# Side-chain swaps in a minibinder against a Nostocales synthase

The target was isopropylmalate/homocitrate/citramalate synthase from Nostocales.

Target sequence: MDMKSDFLYPHKAYHGVTTPENLKFDAMLQYFTQRVDYIVGLETNGKLPSVEAFEKIQSLWEQLDNLKKELGIGKSSSNGDQK

Starting binder: HSSLSAASRARRRRRHRRRFVELLEKLVLAAKEELENNPGLSLEEALDKIIENHGEEIYEAFREAYPDEAEAMSEEEFRRFIKSLMEIIFMMLQ

A model of the two together, with the target as the first chain:
């Protein structure tokens, strides 16, 4: 609904300085990838069973999803309150 | 030329962002150990000490990772932002 312009012209998704909420989420996406990489490394080296690696990654994703909701990521800023 | 240059800049930016969050995790892990060793210490107190003792180092890493945002932030905004990030990292490490 809000992404039609960005979808049709996807050369630069974001223009200049981002909001504090988007900045936090970007940093936590970086952190998420590093935690996942660490977990995969443990599994690859035989230090962590594959099912446990999956469960740890699932837990991280759930925490990231909760953060996304808390910060309002992907919602219109005019829609941040209600309605 | 410009696409190779753009890819090189993107890889460098990714490295700086990785280093920034690695620094924060290292400091949060140190705070976690301190909390375990000092039952009367709160998370807020531990993080405030980290910002007091390491704020310049954190800011330098942040500036390399997010230069436009670092330039736009006041010191007060930066301190609140970093404390908020460390709180989130702490919760994710539980």
């Amino acid at each position: 609904m809000d992404m039609k312009s960005d979808f049709l012209y996807p050369h630069k998704a974001y223009h200049g300085v981002t909001t504090p909420e988007n900045l936090k989420f970007d940093a936590m996406l970086q952190y998420f990838t590093q935690r996942v990489d660490y977990i995969v490394g443990l599994e690859t080296n035989g230090k962590l069973p594959s099912v446990e690696a999956f469960e740890k990654i699932q837990s991280l994703w759930e925490q990231l999803d909760n953060l996304k909701k808390e910060l309002g990521i992907g919602k219109s800023s005019s829609n941040g309150d209600q309605k | 030329h410009s696409s190779l240059s753009a890819a090189s800049r993107a890889r460098r930016r990714r490295r700086h962002r990785r280093r920034f969050v690695e620094l924060l995790e290292k400091l949060v892990l140190a705070a976690k150990e301190e909390l375990e060793n000092n039952p009367g210490l709160s998370l807020e107190e531990a993080l405030d000490k980290i910002i007091e003792n390491h704020g310049e180092e954190i800011y330098e890493a942040f500036r390399e990772a997010y230069p436009d945002e670092a330039e736009a932030m006041s010191e007060e905004e930066f301190r609140r932002f970093i404390k908020s990030l460390m709180e989130i990292i702490f919760m994710m490490l539980q």

All structures and outcomes described here were predicted by computation, and none was measured.

## Step 1: S84Q, I88V, L93I

Relative to the starting design, S84Q with I88V and L93I was predicted to bind worse, so the start remained the working design. All three sat in binder helix 4. Q84 kept serine's hydrogen bond to target K24. V88 still lay against target M28 but no longer reached L67, while position 93 went from grazing target Y31 and R35 to grazing only Y31. Thinner hydrophobic packing may have contributed, though the swaps were not separated.

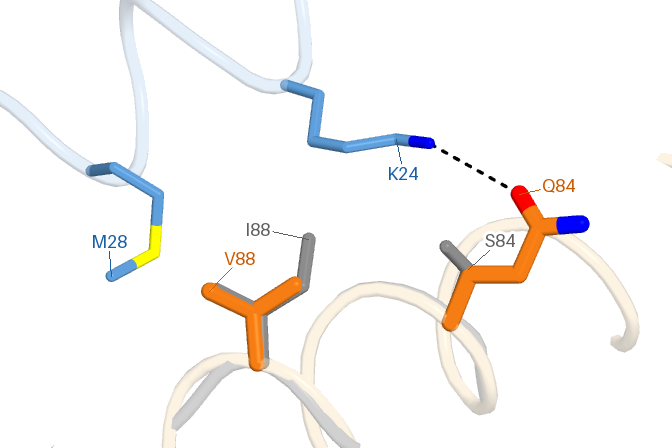
I88V and S84Q by target K24 and M28, with the old binder overlaid on the new pose, old side chains gray, new ones orange and target residues blue. Each close-up shows one of several predicted models, with close polar atoms joined by dashes; only those that persist from model to model count as bonds in the text.

## Step 2: E25R, F81W, L85M

E25R, F81W and L85M came out far behind the working design in the prediction, with no reliable placement on the target. In binder helix 1, E25 had hydrogen-bonded to target Y31 and formed a salt bridge with R35, which an arginine would probably repel. In helix 4, F81 had covered target L23 and K24, and L85 had covered A27 and M28, so that packing may also have suffered.

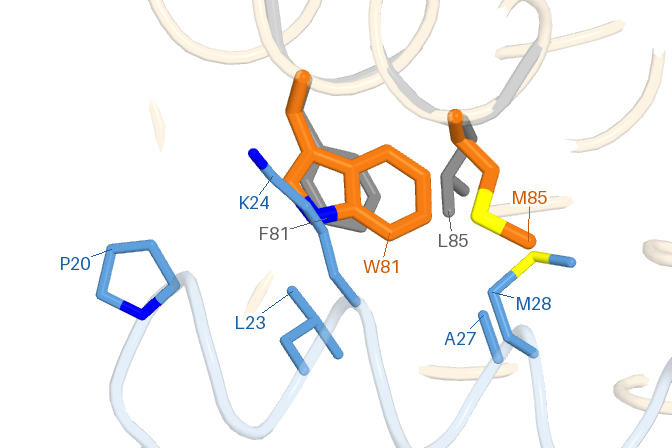
L85M and F81W on the earlier pose, with target P20, L23, K24, A27 and M28.

## Step 3: R18N, S84R, M92H

With R18N, S84R and M92H, the modelled interaction was strongly disfavoured, and the binding mode became uncertain. Binder R18, in helix 1, had rested on target Q34, and M92, in helix 4, on target M28, Y31 and Q63. Histidine may have been too polar for the latter site, while S84R replaced a hydrogen-bond partner of target K24 with a like charge.

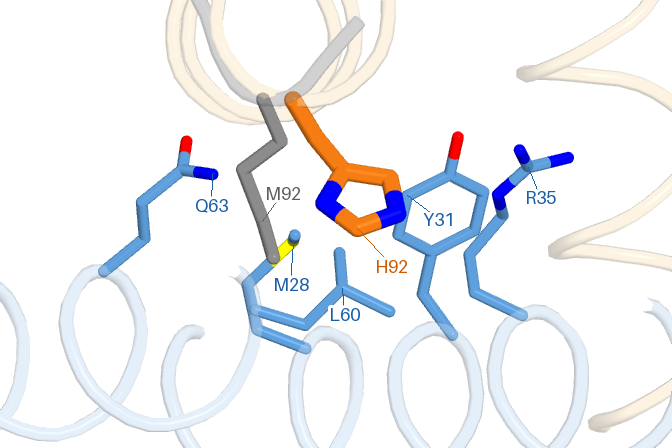
M92H on the earlier pose, among target M28, Y31, R35, L60 and Q63.

## Step 4: F81L, L85F, I89F

Once F81L, L85F and I89F were made, predicted binding was much poorer. The original residues formed a hydrophobic stripe along binder helix 4, running from target L23 and K24 past A27 and M28 to Y31. The new contacts could not be trusted, but rings at 85 and 89 plausibly held the helices too far apart.

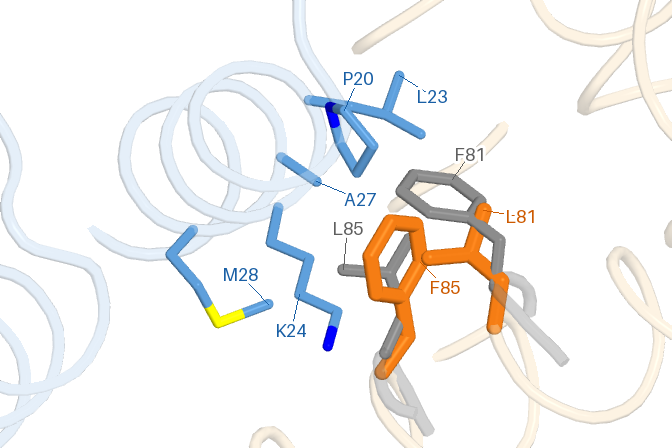
L85F and F81L beside target P20, L23, K24, A27 and M28.

## Step 5: E22S, F81V, L85E

For E22S, F81V and L85E, the computed verdict was greatly worsened binding, without a dependable pose. Binder E22, in helix 1, had leaned on target Q34, and valine offered target L23 less surface than F81 had. My main suspect was L85E, which would bury a carboxylate against target A27 and M28, though it was never tried alone.

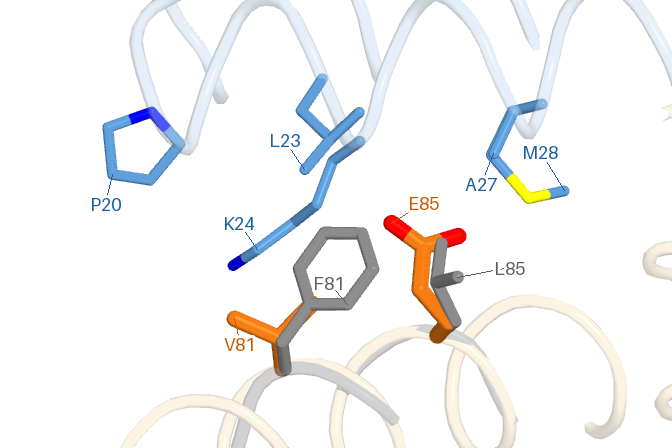
L85E and F81V on the earlier pose, with target P20, L23, K24, A27 and M28.

## Step 6: E22D, E25S, Y66F

The expected effect of E22D, E25S and Y66F was much weaker binding, and no convincing complex emerged. Y66, in a binder loop, had lain against target L23 and D26 and hydrogen-bonded to the latter. Phenylalanine lacked that hydroxyl, serine at 25 could not form a salt bridge with target R35, and aspartate at 22 had less reach toward target Q34. The losses probably added up.

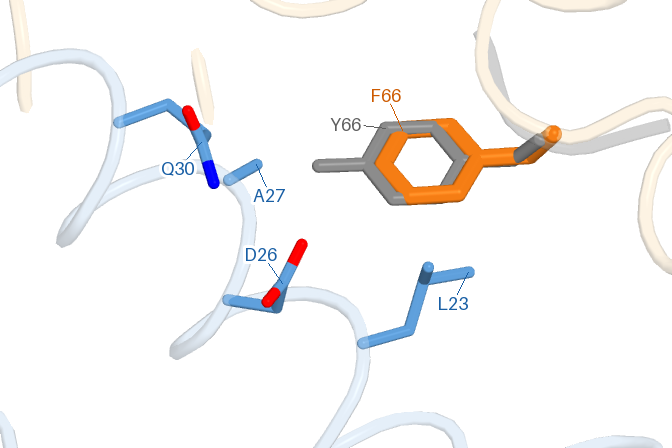
Y66F on the earlier pose, near target L23, D26, A27 and Q30.

## Step 7: V21N, Y66L, M92Q

Compared with the working design, V21N with Y66L and M92Q was predicted to bind far worse, and its position was unresolved. V21, in binder helix 1, had nestled among target A27, Q30 and Y31. Amides at 21 and 92 may have been costly to bury, and leucine at 66 offered target L23 and D26 neither ring nor hydroxyl.

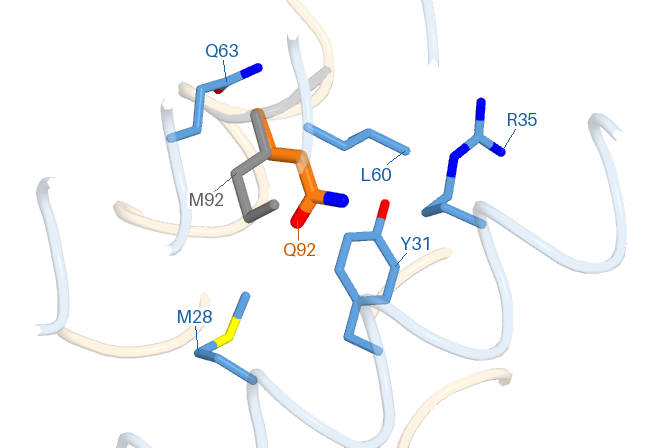
M92Q on the earlier pose, among target M28, Y31, R35, L60 and Q63.

## Step 8: R17E, R18T, E25N

R17E, R18T and E25N fell well behind the working design in predicted binding, and the binder adopted a different pose. In helix 1, R17 had formed a salt bridge with target D26 and rested on Q30, whereas E17 lay against target L23. T18 found no lasting partner, and N25 only brushed target Y9. Removing the charge pairs with target D26 and R35 probably cost the helix its register.

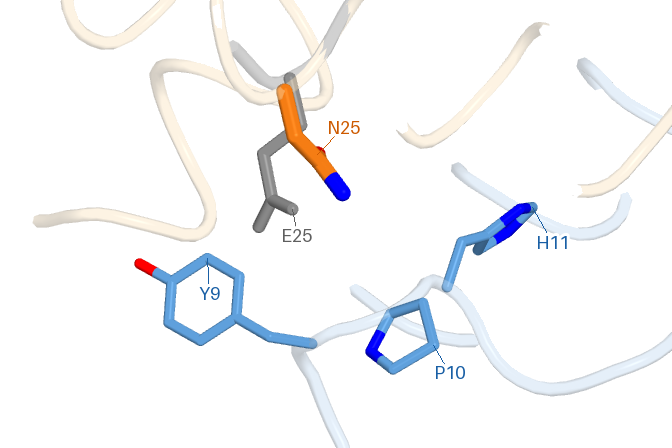
E25N near target Y9, P10 and H11, with the old binder overlaid on the new pose.

## Step 9: R18P

With R18P alone, the computed interaction was heavily disfavoured, leaving no clear binding mode. Binder R18 had merely rested on target Q34, which seemed too little to explain the loss. More likely, proline, lacking a backbone NH, distorted helix 1 and displaced its neighbours.

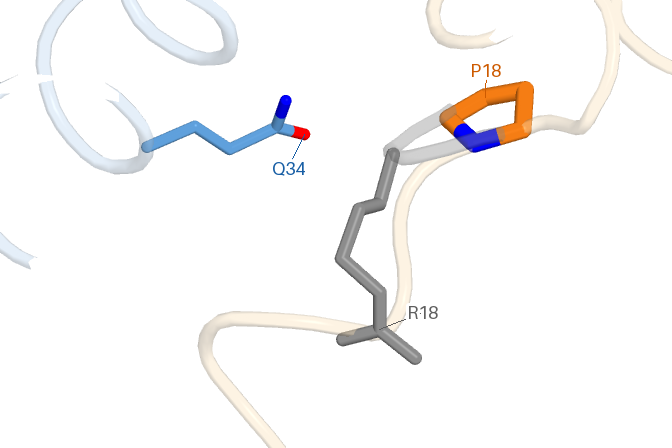
R18P on the earlier pose, beside target Q34.

## Step 10: R18K, L85Q, M92L

After R18K, L85Q and M92L, binding was expected to be much poorer, and the binder could not be placed with confidence. The swaps at 18, facing target Q34, and 92, facing target M28, Y31 and Q63, were fairly conservative. L85Q, like L85E, put a polar group where leucine had met target A27 and M28, making it a likely but unproven cause.

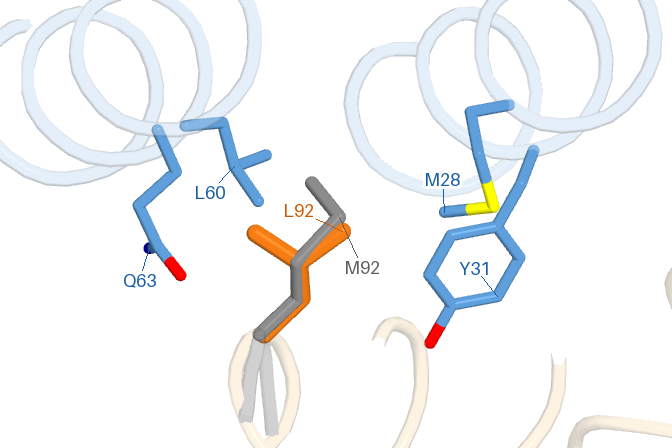
M92L on the earlier pose, among target M28, Y31, L60 and Q63.

## Step 11: I89E

The modelled verdict on I89E was sharply worsened binding, with no trustworthy pose. Binder I89 had sat against target M28 and Y31. A glutamate there would presumably shed its water without finding a countercharge, and here the swap was isolated.

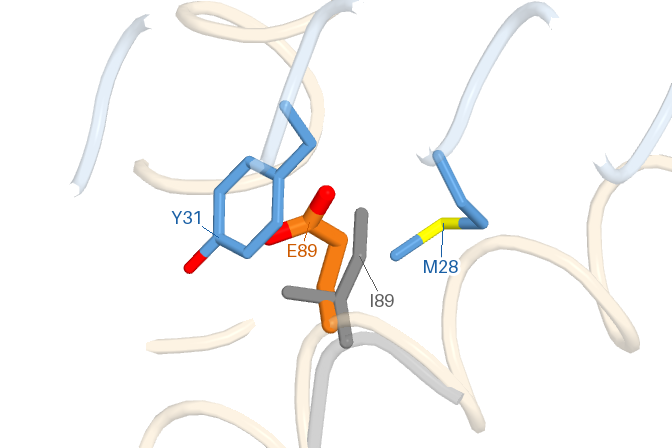
I89E on the earlier pose, against target M28 and Y31.

## Step 12: E25K

The predicted effect of E25K was far weaker binding, so the starting sequence was still the working design. No settled complex was found. Lysine could not replace the carboxylate that had engaged target Y31 and R35, and probably repelled the latter. Arginine, serine and asparagine at 25 had also accompanied large losses, consistent with a need for negative charge.

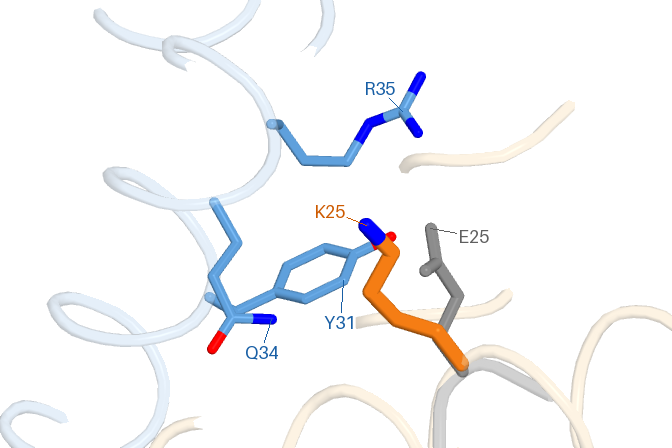
E25K on the earlier pose, facing target Y31, Q34 and R35.

## Step 13: V21T, K32I, I89M

Relative to the working design, V21T with K32I and I89M was predicted to bind better, and all three swaps were carried forward. Binder T21 gave up valine's contact with target A27, stayed against Q30 and Y31, and added a hydrogen bond to Q34. M89 preserved the packing with target M28 and Y31, while position 32, in helix 1, had no steady contact before or after.

Elsewhere, binder R18 gained a salt bridge to target D37, E25 a hydrogen bond to target Q34, and E69 contact with target V17. Threonine, unlike asparagine, may have suited 21 by adding a polar group while keeping valine's branched shape, but no swap could be credited alone.

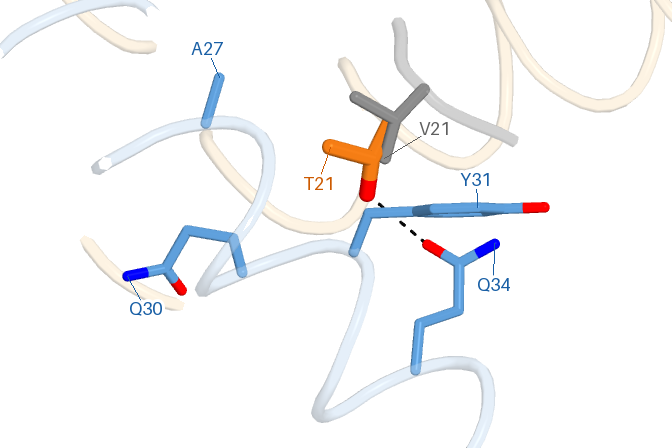
V21T among target A27, Q30, Y31 and Q34.

## Step 14: E22R, F62L, D68E

E22R, F62L and D68E came out about level with the working design in the prediction and were not kept. Binder position 22 only grazed target Q34 with either charge. F62L, in helix 2, lost contact with target L23, and D68E, in helix 3, lost a faint touch on target G16 and V17. Binder R18 and A72 also let go of target D37 and V17, respectively, while M92 picked up target L60. The lost contacts were apparently dispensable, or else compensated.

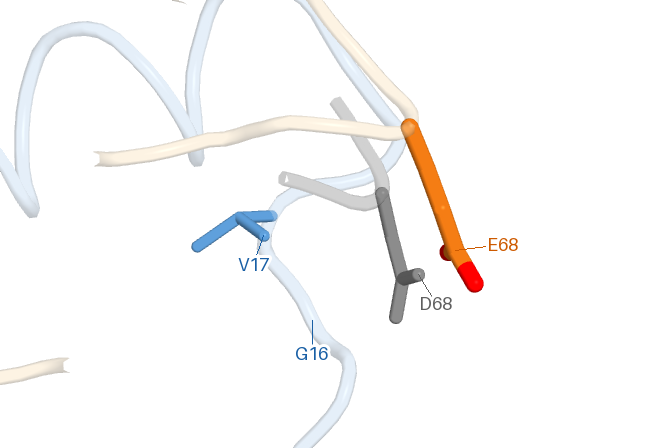
D68E near target G16 and V17.

## Step 15: T21V, Y66I, L85I

Under T21V, Y66I and L85I, the predicted interaction was strongly disfavoured, and the swaps were dropped. Binder V21 touched target Y31 and Q34 but lost the hydrogen bond. I66 kept none of tyrosine's contacts with target L23, D26 and A27, and I85 only skimmed target K24, A27 and M28, where leucine had packed. The contacts gained by binder R18, E25 and E69 in step 13 also vanished. Since valine had served at 21 in the start, I suspected 66 and 85 of much of the damage.

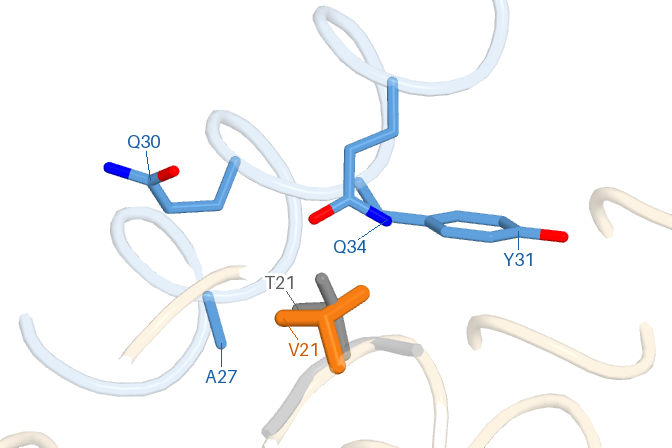
T21V among target A27, Q30, Y31 and Q34.

## Step 16: E22K, I88S, M91K

When E22K, I88S and M91K were made, expected binding was better, and this became the working design. Binder S88 kept contact with target M28, lost L67, and hydrogen-bonded to K24 where isoleucine had only packed. K22 and K91, the latter in helix 4, just brushed target Q34 and Q63, respectively, like their predecessors.

Binder M92 and L93 gained packing on target L60 and R35, while binder R18, L85 and M89 lost their respective contacts with target D37, K24 and M28. These mixed changes did not clearly explain the gain. They did suggest that losing target L67 was not enough to explain step 1.

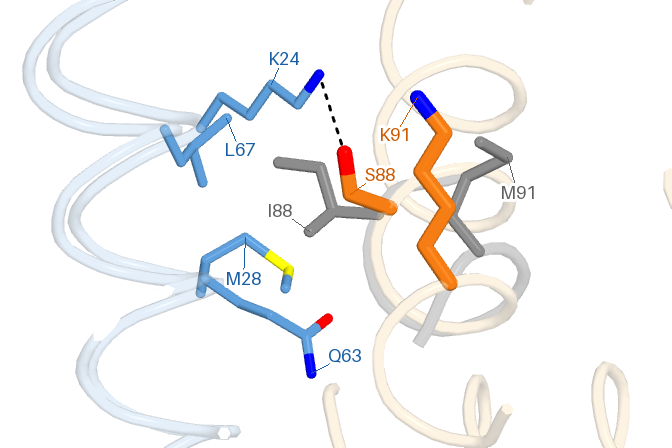
I88S and M91K with target K24, M28, Q63 and L67.

## Step 17: M92W

The computed verdict on M92W was improved binding, and the swap was kept. Binder W92 retained methionine's contacts with target M28, Y31, L60 and Q63 and reached further, to F32 and L64. Binder Y66 also gained packing on target A27, and M89 recovered target M28. This gain belonged to a single swap, probably because the broad indole filled a largely hydrophobic pocket that methionine had only partly occupied.

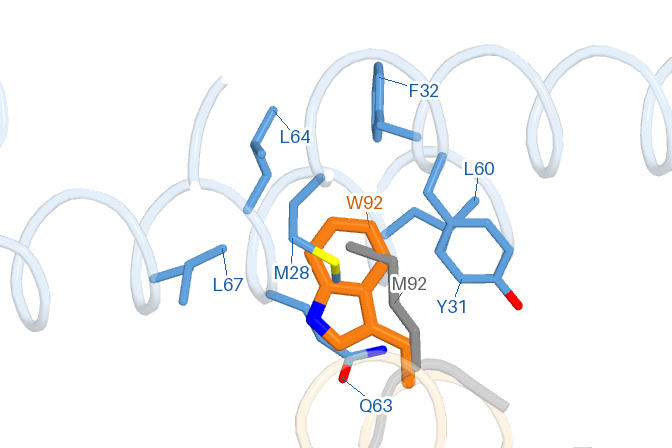
M92W among target M28, Y31, F32, L60, Q63, L64 and L67.

## The final design and what the target wants

The best design came from step 17 and carried V21T, E22K, K32I, I88S, I89M, M91K and M92W. It was predicted to bind far better than the start, through a confidently modelled interface.

Final binder: HSSLSAASRARRRRRHRRRFTKLLEKLVLAAIEELENNPGLSLEEALDKIIENHGEEIYEAFREAYPDEAEAMSEEEFRRFIKSLMESMFKWLQ

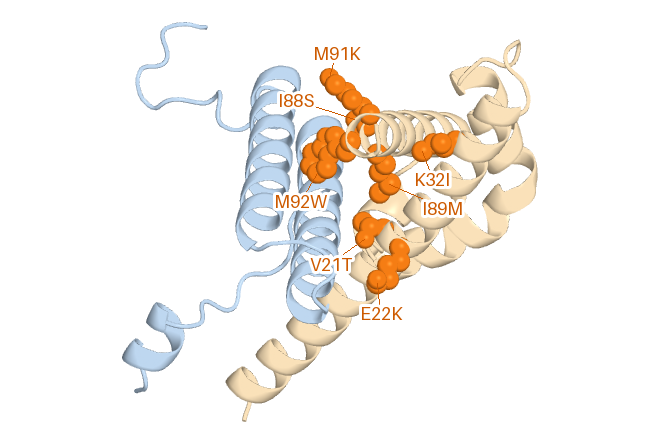
The final complex, with the target pale blue, the binder pale orange and side chains that differ from the start as orange spheres.

The predictions favoured a hydrophobic stripe on binder helix 4, laid along target L23, A27, M28 and Y31: phenylalanine at 81, leucine at 85, methionine or isoleucine at 89, and tryptophan at 92 extending to target F32, L60 and L64. Beside it, serines at 84 and 88 hydrogen-bonded to target K24.

Around that core they favoured matched polar partners: binder R17 and Y66 for target D26, binder T21 for target Q34, and binder E25 for target Y31 and R35. Binder position 22 tolerated either charge.

The clearest things to avoid, each predicted from a lone swap, were proline at 18, lysine at 25 and glutamate at 89. Every variant that replaced binder R17, Y66, F81 or L85 was also predicted to bind far worse, although those swaps always came with others.